Editing an antibody Fv against DNA-directed RNA polymerase subunit omega

Target, the omega subunit from Pseudomonadota (residues unprefixed): MARVTVEDCLDNLENRFELVMVASKRARQLAVGGKDAKVEWENDKPTVVALREISAGLIDRSVLEDAEEF

Starting Fv (H: heavy, L: light, each numbered sequentially): VH: QVQLVQSGGEVKKPGASVKVSCKASGYTDDIYEYSWVRQAPGQGLEWMGWINPDFGITNYEQKFQGRVTMTTDTSTGTAYMELRSLTSDDTAVYYCARGEVYLRIGSTLGLIEVWGQGTTVTVSS VL: DIQLTQSPDSLAVSLGERATINCKSSQSVYYSYLGKDLLAWYQQKPGQPPKLLIYWASTRASGVPDRFSGSGSGTDFTLTISSLQAEDVAVYYCQQDYKNSMTFGGGTKVDIK

Predicted starting complex, target first:
């Protein structure tokens, strides 16, 4: 559960540009947007937690449609 | 204007390793990706891999898996590519390149606009 | 992986005439979220790094002369040099960045006839 690979993330997303956009948006939601993580934090930074969520298939492209935090 | 300056050319024997550096001048808080591309004499461009230092992720072309390591030192703005177990087939010019990978105002997503000058690596007995 | 096939391998064109280079991808490089084909064209002269000419299939990079244009979509792409100049003698590469592993076409050498 704590391991992240690019292959696992890209199984759930179209390409690496989408990965960066989704991971960046999700990390902001976790850090300042008040959203709960869908995986254990394991003392990871929000960016790493976001990558782990994407790798696990728990977060996908649809996060880009969420309202901005500010 | 960002510039990429690479380390000087090297001559290596088969079985050795080479580590090429690529120092970026100019800085932004945009998310960037470094790619390494090589070109054997008289041949086309061959992508080797990319590294995203902000997310700490890498992707290597299959033929280089196990022989290549790409790293960054964000404190100095320097990217590195190390290629191990060199053979004469590794004789090439090695380029670093940088592009934006995050969509924002003014972004040119997926664009490799900036290339280093190239580092010639010669592998000979 | 996406394979890119360029044609022709080499091309000789009279000064001032039109040069046409084709690039065919083995699968679509269209990214629907961006609404763009992630296909670029590069020019490379001897002893120099590649220079970006066209990105997103048809958008000219800054400082690139108007005689360079890109067209096509999906899997079939074209680079056109409308009036070949002496300084346009180079090798031209297409490149896709849609999938995680970048690929380059094999290159097209353009010479003056």
């Amino acid at each position: 559960m704590a391991r992240v690979t690019v292959e696992d993330c890209l199984d759930n997303l179209e390409n690496r540009f989408e990965l960066v956009m989704v991971a960046s948006k999700r990390a902001r939601q976790l850090a300042v947007g008040g959203k709960d993580a869908k995986v254990e934090w394991e003392n990871d930074k929000p960016t790493v937690v976001a990558l782990r969520e994407i790798s696990a298939g728990l977060i996908d492209r649809s996060v880009l449609e969420d309202a901005e935090e500010f | 204007q960002v510039q990429l300056v690479q380390s000087g050319g090297e001559v290596k024997k088969p079985g050795a390793s080479v580590k090429v550096s690529c120092k970026a001048s100019g800085y932004t808080d945009d998310i960037y990706e470094y790619s390494w591309v090589r070109q054997a004499p008289g041949q086309g461009l061959e992508w080797m891999g990319w590294i995203n230092p902000d997310f700490g992720i890498t992707n290597y072309e299959q033929k280089f898996q196990g022989r290549v390591t790409m790293t960054t030192d964000t404190s100095t703005g320097t990217a590195y590519m190390e290629l191990r177990s060199l053979t004469s087939d590794d004789t090439a010019v090695y380029y670093c390149a940088r592009g934006e990978v995050y969509l924002r105002i003014g972004s040119t997503l997926g664009l490799i606009e900036v290339w280093g000058q190239g580092t010639t690596v010669t592998v000979s007995s | 992986d996406i394979q890119l096939t360029q044609s022709p391998d080499s091309l000789a064109v009279s000064l001032g005439e039109r040069a046409t280079i084709n690039c065919k991808s083995s699968q679509s490089v269209y990214y629907s979220y961006l609404g763009k084909d992630l296909l670029a064209w590069y020019q490379q002269k001897p002893g120099q790094p590649p220079k970006l000419l066209i990105y997103w299939a048809s958008t000219r990079a800054s400082g690139v002369p108007d005689r360079f244009s890109g067209s096509g979509s999906g899997t079939d792409f074209t680079l056109t040099i409308s009036s070949l100049q002496a300084e346009d003698v180079a090798v031209y590469y297409c490149q896709q960045d849609y999938k995680n592993s970048m690929t380059f076409g094999g290159g097209t050498k353009v010479d003056i006839k």

All structures and binding effects described here are computed predictions, not laboratory measurements.

1. H:Phe55 rests against the target's Ala23, Ser24, Thr47 and Leu51, while L:Asp97 touches Phe17 and forms a salt bridge with Arg16. Is H:p.Phe55Pro/L:p.Asp97Glu bad news for binding? Result: Yes, predicted binding suffers badly, and the starting design remains the incumbent. No reliable pose emerges. Losing the aromatic ring may uncover a hydrophobic patch, though either edit could be responsible.

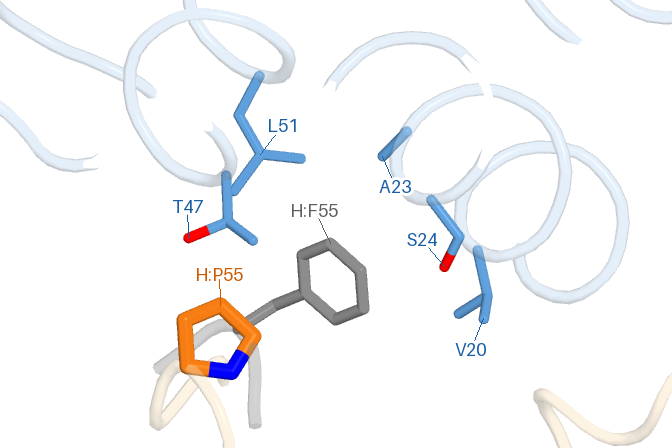
H:p.Phe55Pro overlaid on the earlier pose near Ala23, Thr47 and Leu51, with the old side chain gray, the new orange and target residues blue. Only one of the repeated predictions is pictured each time, with dashes for its possible hydrogen bonds; some don't hold up in repeat predictions, and the text doesn't count them.

2. H:Tyr102 covers Val20 and Met21, and L:Met102 grazes Arg16. Is complex formation favoured or disfavoured by H:p.Tyr102Trp/L:p.Met102Asp? Result: Disfavoured in the prediction, so both are dropped. The aspartate forms a salt bridge with Arg16, but the tryptophan only skims Met21, which also loses H:Leu103. Lost hydrophobic packing probably outweighs the new charge pair.

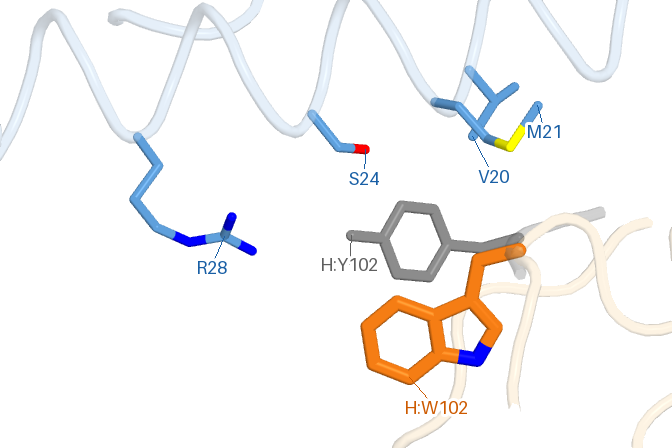
H:p.Tyr102Trp beside Val20, Met21, Ser24 and Arg28.

3. H:Leu103 touches Met21, while L:Tyr31 lies against Glu14, Asn15, Glu18 and Met21, hydrogen bonding to Glu18. Does H:p.Leu103Ser/L:p.Tyr31Asn make the association less stable? Result: Yes, the modelled association is far less stable, and the incumbent stays. The binder cannot be placed reliably, perhaps because smaller polar residues leave Met21 uncovered.

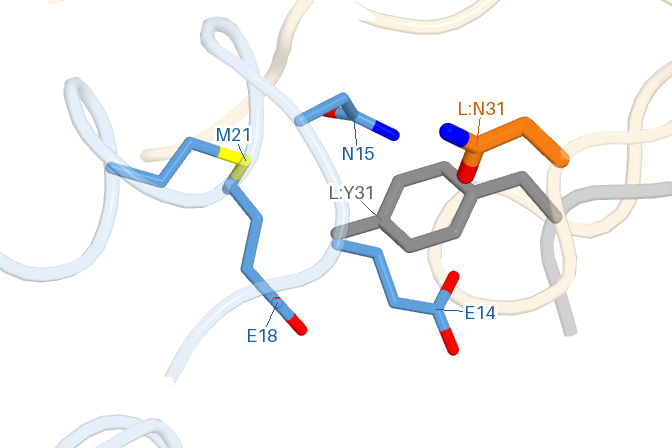
L:p.Tyr31Asn beside Glu14, Asn15, Glu18 and Met21.

4. How does L:p.Tyr31Asn alone, replacing that ring against Glu14, Asn15, Glu18 and Met21, change binding? Result: It severely erodes predicted binding and is discarded. Again there is no dependable pose, so this edit suffices without the serine. With these neighbours, the interface seems to rely on the tyrosine's reach.

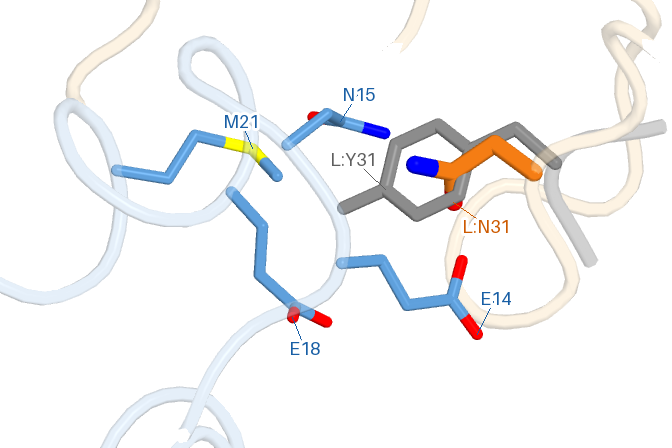
L:p.Tyr31Asn with the target's Glu14, Asn15, Glu18 and Met21.

5. H:Glu33 pairs with Arg16, H:Leu109 and L:Leu38 contact Phe17, and L:Tyr30 brushes Glu14. With H:p.Glu33Asp/H:p.Leu109Gly/L:p.Tyr30Asn/L:p.Leu38Val, is binding tightened or loosened? Result: Loosened, by the look of the prediction, and none is kept. The salt bridge survives, but glycine and valine hardly reach Phe17. Their smaller size is a plausible cause, even though L:Tyr31 and L:Trp56 now meet that ring.

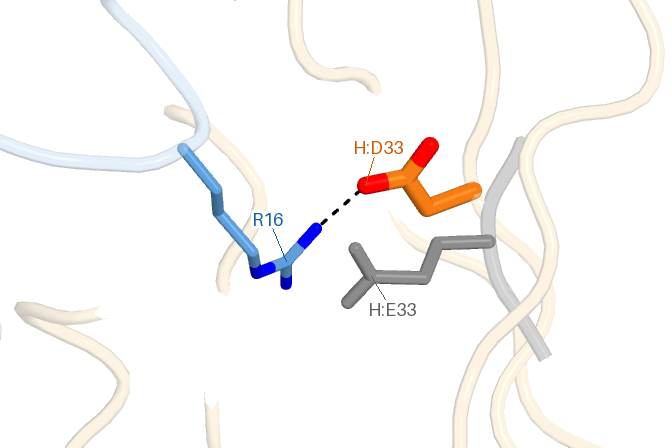
H:p.Glu33Asp beside Arg16.

6. H:Ile57 leans on Val6. Does H:p.Ile57Leu enhance binding? Result: No, predicted binding is about the same, and the incumbent stays. Leucine reaches Leu19 and Leu51 as well as Val6, but these added contacts bring no evident benefit.

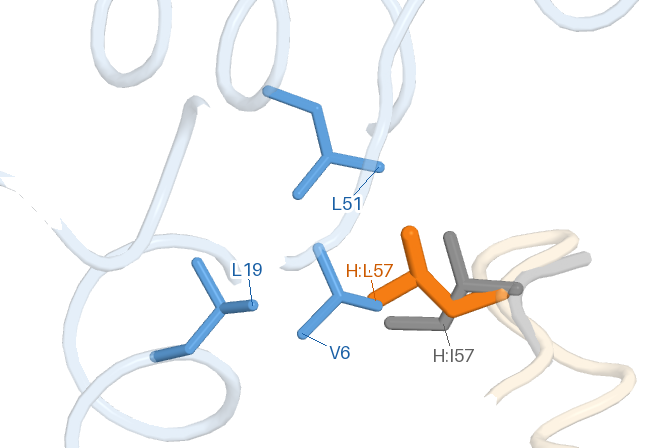
H:p.Ile57Leu among Val6, Leu19 and Leu51.

7. L:Asn100 sits against Leu10. Is L:p.Asn100Gly bad news for binding? Result: Yes, computed binding suffers greatly, and the edit is dropped. No trustworthy pose is found. Glycine removes the side chain and may make the third light-chain loop too flexible.

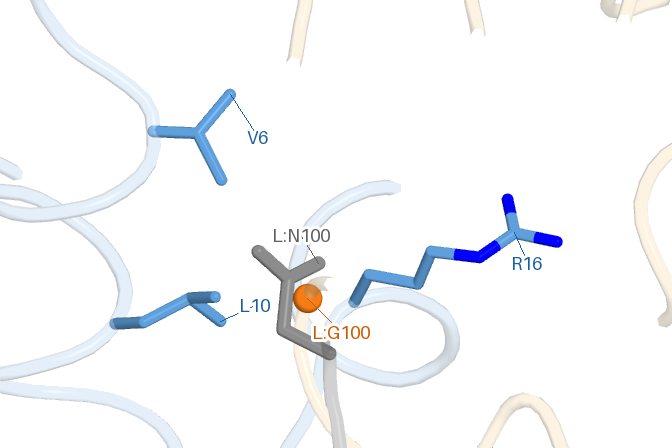
L:p.Asn100Gly near Val6, Leu10 and Arg16.

8. In the second heavy-chain loop, H:Asn52 grazes Val20 and H:Gly56 has no lasting target contact. Is complex formation favoured or disfavoured by H:p.Asn52Leu/H:p.Gly56Asp? Result: Favoured in the prediction, and this becomes the incumbent. The leucine still only grazes Val20, whereas the aspartate forms a salt bridge with Lys45 and touches Val48. Nearby, H:Asp54 gains a backbone hydrogen bond to Thr47, H:Phe55 meets Val20 and H:Ile57 meets Leu51. The charge pair plausibly anchors the loop, though neither edit is tested alone.

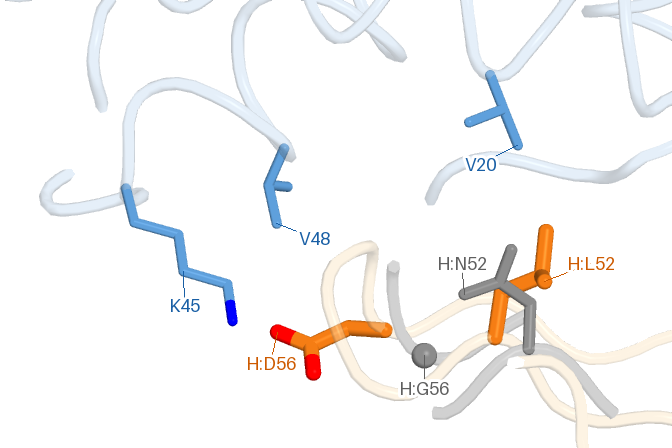
H:p.Asn52Leu/H:p.Gly56Asp with Val20, Lys45 and Val48.

9. H:Ile57 now contacts Val6 and Leu51. Does H:p.Ile57Leu make this incumbent's association less stable? Result: No, the modelled association becomes more stable, and the edit is kept. Leucine holds both contacts and adds Thr5. The same edit is neutral in trial 6, so its differently branched shape apparently pays off in the altered loop.

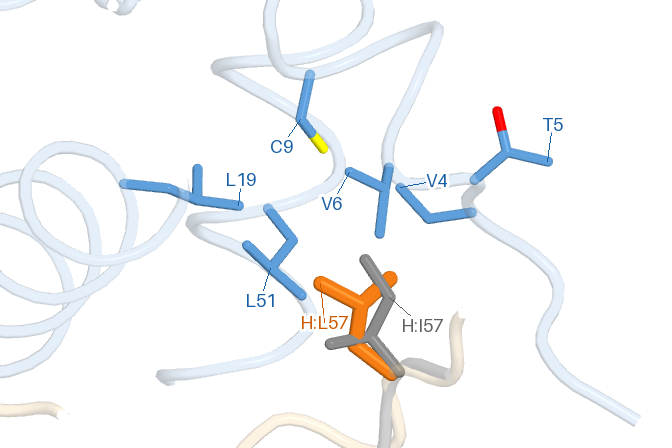
H:p.Ile57Leu near Thr5, Val6, Leu19 and Leu51.

10. L:Asn100 now touches Val6 and Leu10 and hydrogen bonds to the Arg16 backbone. How does L:p.Asn100Ile change binding? Result: It sharply erodes predicted binding and is rejected. Isoleucine keeps the hydrophobic contacts, but its side chain cannot hydrogen bond, suggesting that this position needs a polar group.

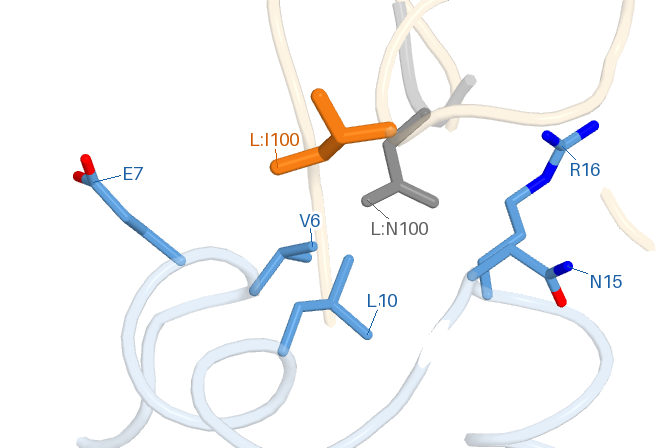
L:p.Asn100Ile near Val6, Leu10 and Arg16.

11. H:Asp30, in the first heavy-chain loop, makes no persistent target contact. With H:p.Asp30Thr, is binding tightened or loosened? Result: Seemingly neither in the prediction, so the incumbent stays. Threonine also finds no partner, which probably explains the indifference, although H:Leu57 slips off Thr5.

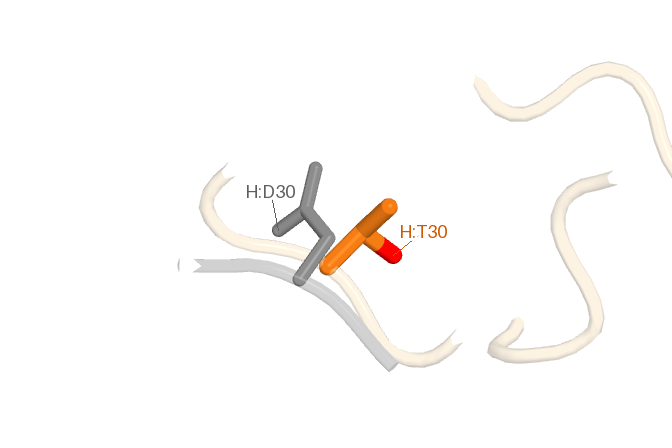
H:p.Asp30Thr, with no target residue close enough to draw.

12. L:Tyr31 now lies against Glu14, Asn15 and Phe17. Does L:p.Tyr31Trp enhance binding? Result: No, computed binding is essentially unaltered, and tyrosine stays. Tryptophan keeps those contacts and extends to Glu18 and Met21. Either aromatic ring appears adequate here.

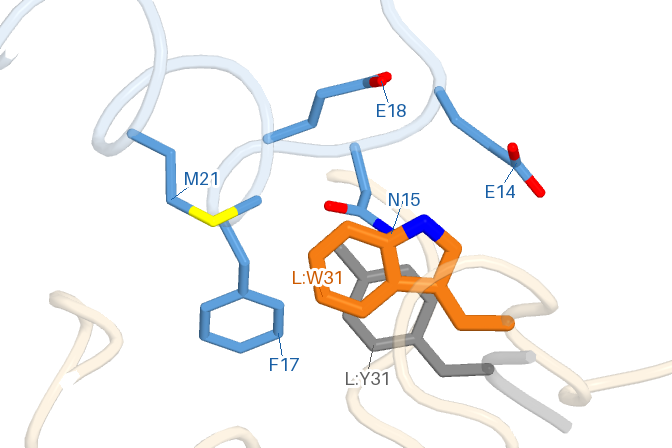
L:p.Tyr31Trp beside Glu14, Asn15, Phe17, Glu18 and Met21.

13. H:Tyr102 rests on Val20 and Ser24, and L:Tyr30 skims Glu14. Is H:p.Tyr102Ile/L:p.Tyr30Lys bad news for binding? Result: Yes, predicted binding suffers, and both are dropped. Isoleucine has no steady hold on the target, and lysine scarcely meets Glu14 despite their opposite charges. Together with trial 2, this hints that tyrosine fits H:102 particularly well, though neither trial isolates it.

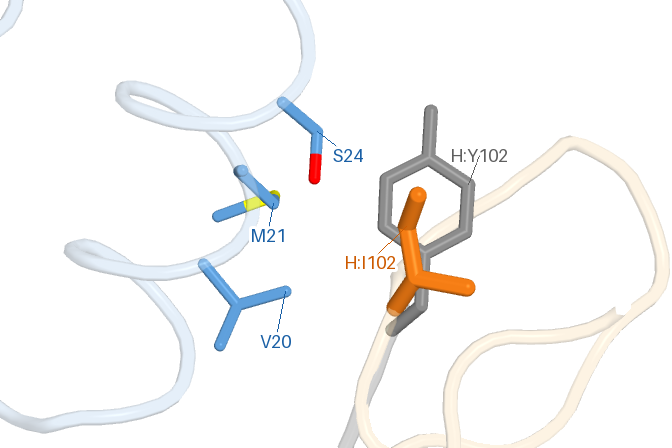
H:p.Tyr102Ile with Val20, Met21 and Ser24.

14. H:Asp54 makes backbone hydrogen bonds to Lys45 and Thr47, L:Leu38 touches Phe17, L:Tyr98 hydrogen bonds to Glu14, and L:Asn100 engages Val6, Leu10 and the Arg16 backbone. Is complex formation favoured or disfavoured by H:p.Asp54Tyr/L:p.Leu38Met/L:p.Tyr98Asn/L:p.Asn100Tyr? Result: Strongly disfavoured in the prediction, so the incumbent stays. The Thr47 bond persists, methionine keeps Phe17, and L:Tyr100 meets Glu7 and Leu10. However, the edited positions lose their hydrogen bonds to Lys45, Glu14 and Arg16, a likely cost that cannot be assigned to one edit.

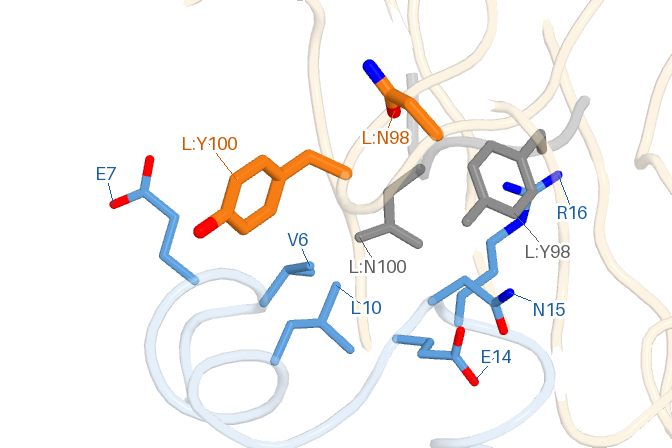
L:p.Tyr98Asn/L:p.Asn100Tyr near Glu7, Leu10, Glu14, Asn15 and Arg16.

15. H:Val101 nestles against Phe17 and Val20. Does H:p.Val101Leu make the association less stable? Result: Yes, the modelled association is less stable, and valine stays. Leucine keeps both contacts, but H:Tyr102 loses Val20, L:Tyr31 loses Phe17 and L:Lys99 loses a backbone hydrogen bond to Arg16. Despite gains elsewhere, the extra bulk probably nudges neighbours out of place.

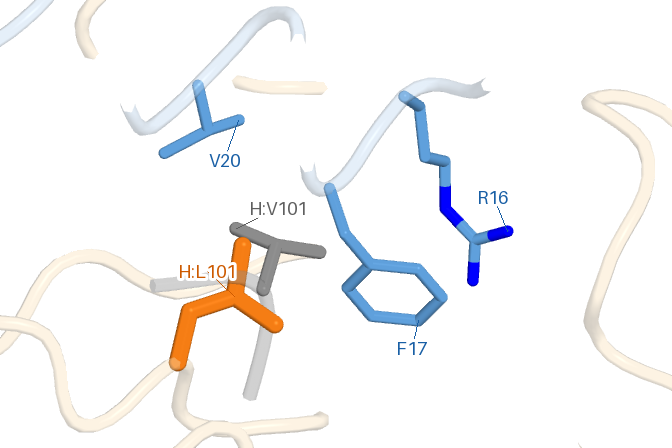
H:p.Val101Leu beside Arg16, Phe17 and Val20.

16. H:Leu109 touches Phe17, and L:Tyr31 contacts Glu14, Asn15 and Phe17. L:Asn100 engages Val6, Leu10 and the Arg16 backbone, while L:Met102 brushes Arg16. How does H:p.Leu109Tyr/L:p.Tyr31Asn/L:p.Asn100Glu/L:p.Met102Phe change binding? Result: It boosts predicted binding, and all four edits join the incumbent. The glutamate touches Leu10 and Asn15, keeps the backbone bond and adds a salt bridge with Arg16. H:Tyr109 holds Phe17, now joined by H:Leu103, while L:Asn31 and L:Phe102 make only glancing contact. The new charge pair and repacking may offset the tyrosine loss that is so costly in trial 4, but no edit can be credited alone.

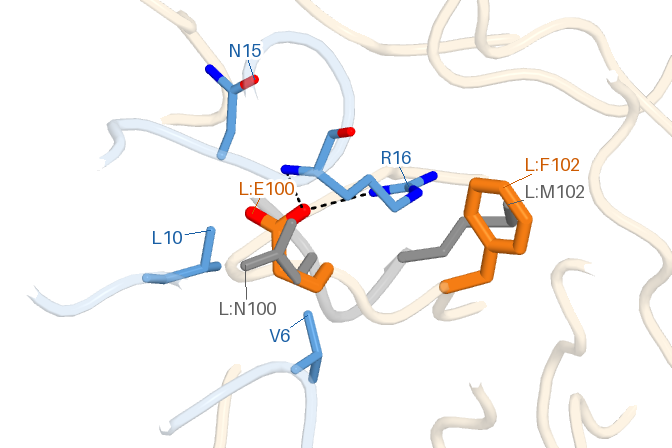
L:p.Asn100Glu/L:p.Met102Phe near Val6, Leu10, Asn15 and Arg16.

17. H:Gly110 lightly brushes Phe17. With H:p.Gly110Glu, is binding tightened or loosened? Result: Greatly loosened, by the look of the prediction, and the edit is dropped. Glutamate finds no stable partner, H:Leu103 loses Phe17 and L:Tyr33 loses Glu14. The loop may need glycine's small size or backbone freedom.

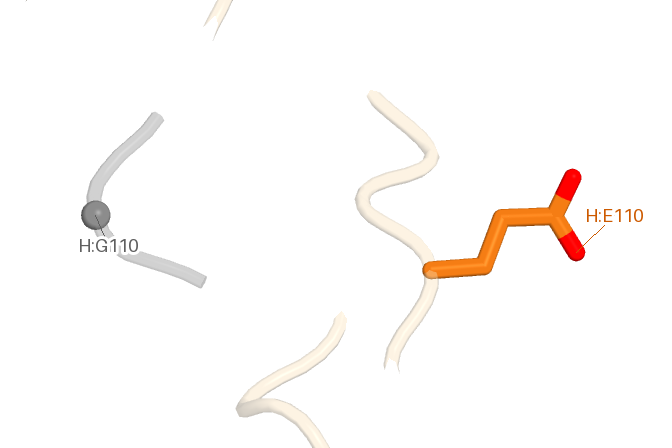
H:p.Gly110Glu, with the old binder overlaid on the new pose and no target residue close enough to draw.

The best design overall comes from trial 16, carries the edits of trials 8 and 9 too, and is predicted to bind far better than the start: VH: QVQLVQSGGEVKKPGASVKVSCKASGYTDDIYEYSWVRQAPGQGLEWMGWILPDFDLTNYEQKFQGRVTMTTDTSTGTAYMELRSLTSDDTAVYYCARGEVYLRIGSTYGLIEVWGQGTTVTVSS VL: DIQLTQSPDSLAVSLGERATINCKSSQSVYNSYLGKDLLAWYQQKPGQPPKLLIYWASTRASGVPDRFSGSGSGTDFTLTISSLQAEDVAVYYCQQDYKESFTFGGGTKVDIK

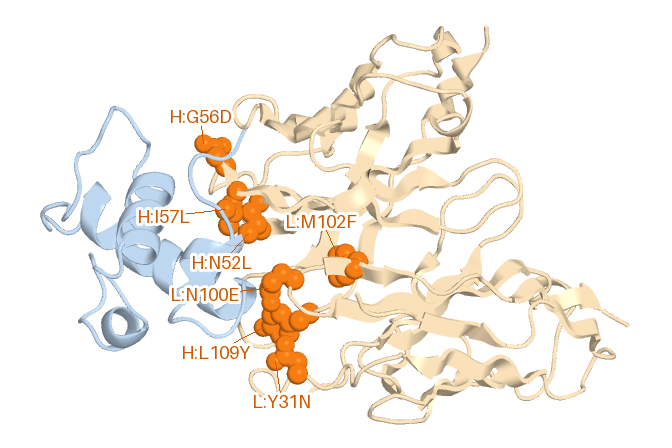
The final complex, with the target pale blue, the binder pale orange and changed side chains as orange spheres.

What does this target want from a binder? The predictions favour acidic side chains facing its basic ones: H:Glu33, L:Asp97 and L:Glu100 around Arg16, and H:Asp56 at Lys45. They also favour well-fitted hydrophobic cover, with H:Val101, H:Tyr102, H:Leu103 and H:Tyr109 over Phe17, Val20 and Met21. H:Trp50 covers Val6 and Arg16, H:Phe55 lies on Ala23, Thr47 and Leu51, and leucine helps at H:57 once H:Leu52 and H:Asp56 are present.

The predictions argue against leucine at H:101, glutamate at H:110, and residues at L:100 that give up the bond to the Arg16 backbone. They favour keeping an aromatic ring at L:31 unless other edits compensate. Extra contacts alone do not ensure better predicted binding, and an edit's value can change with its neighbours.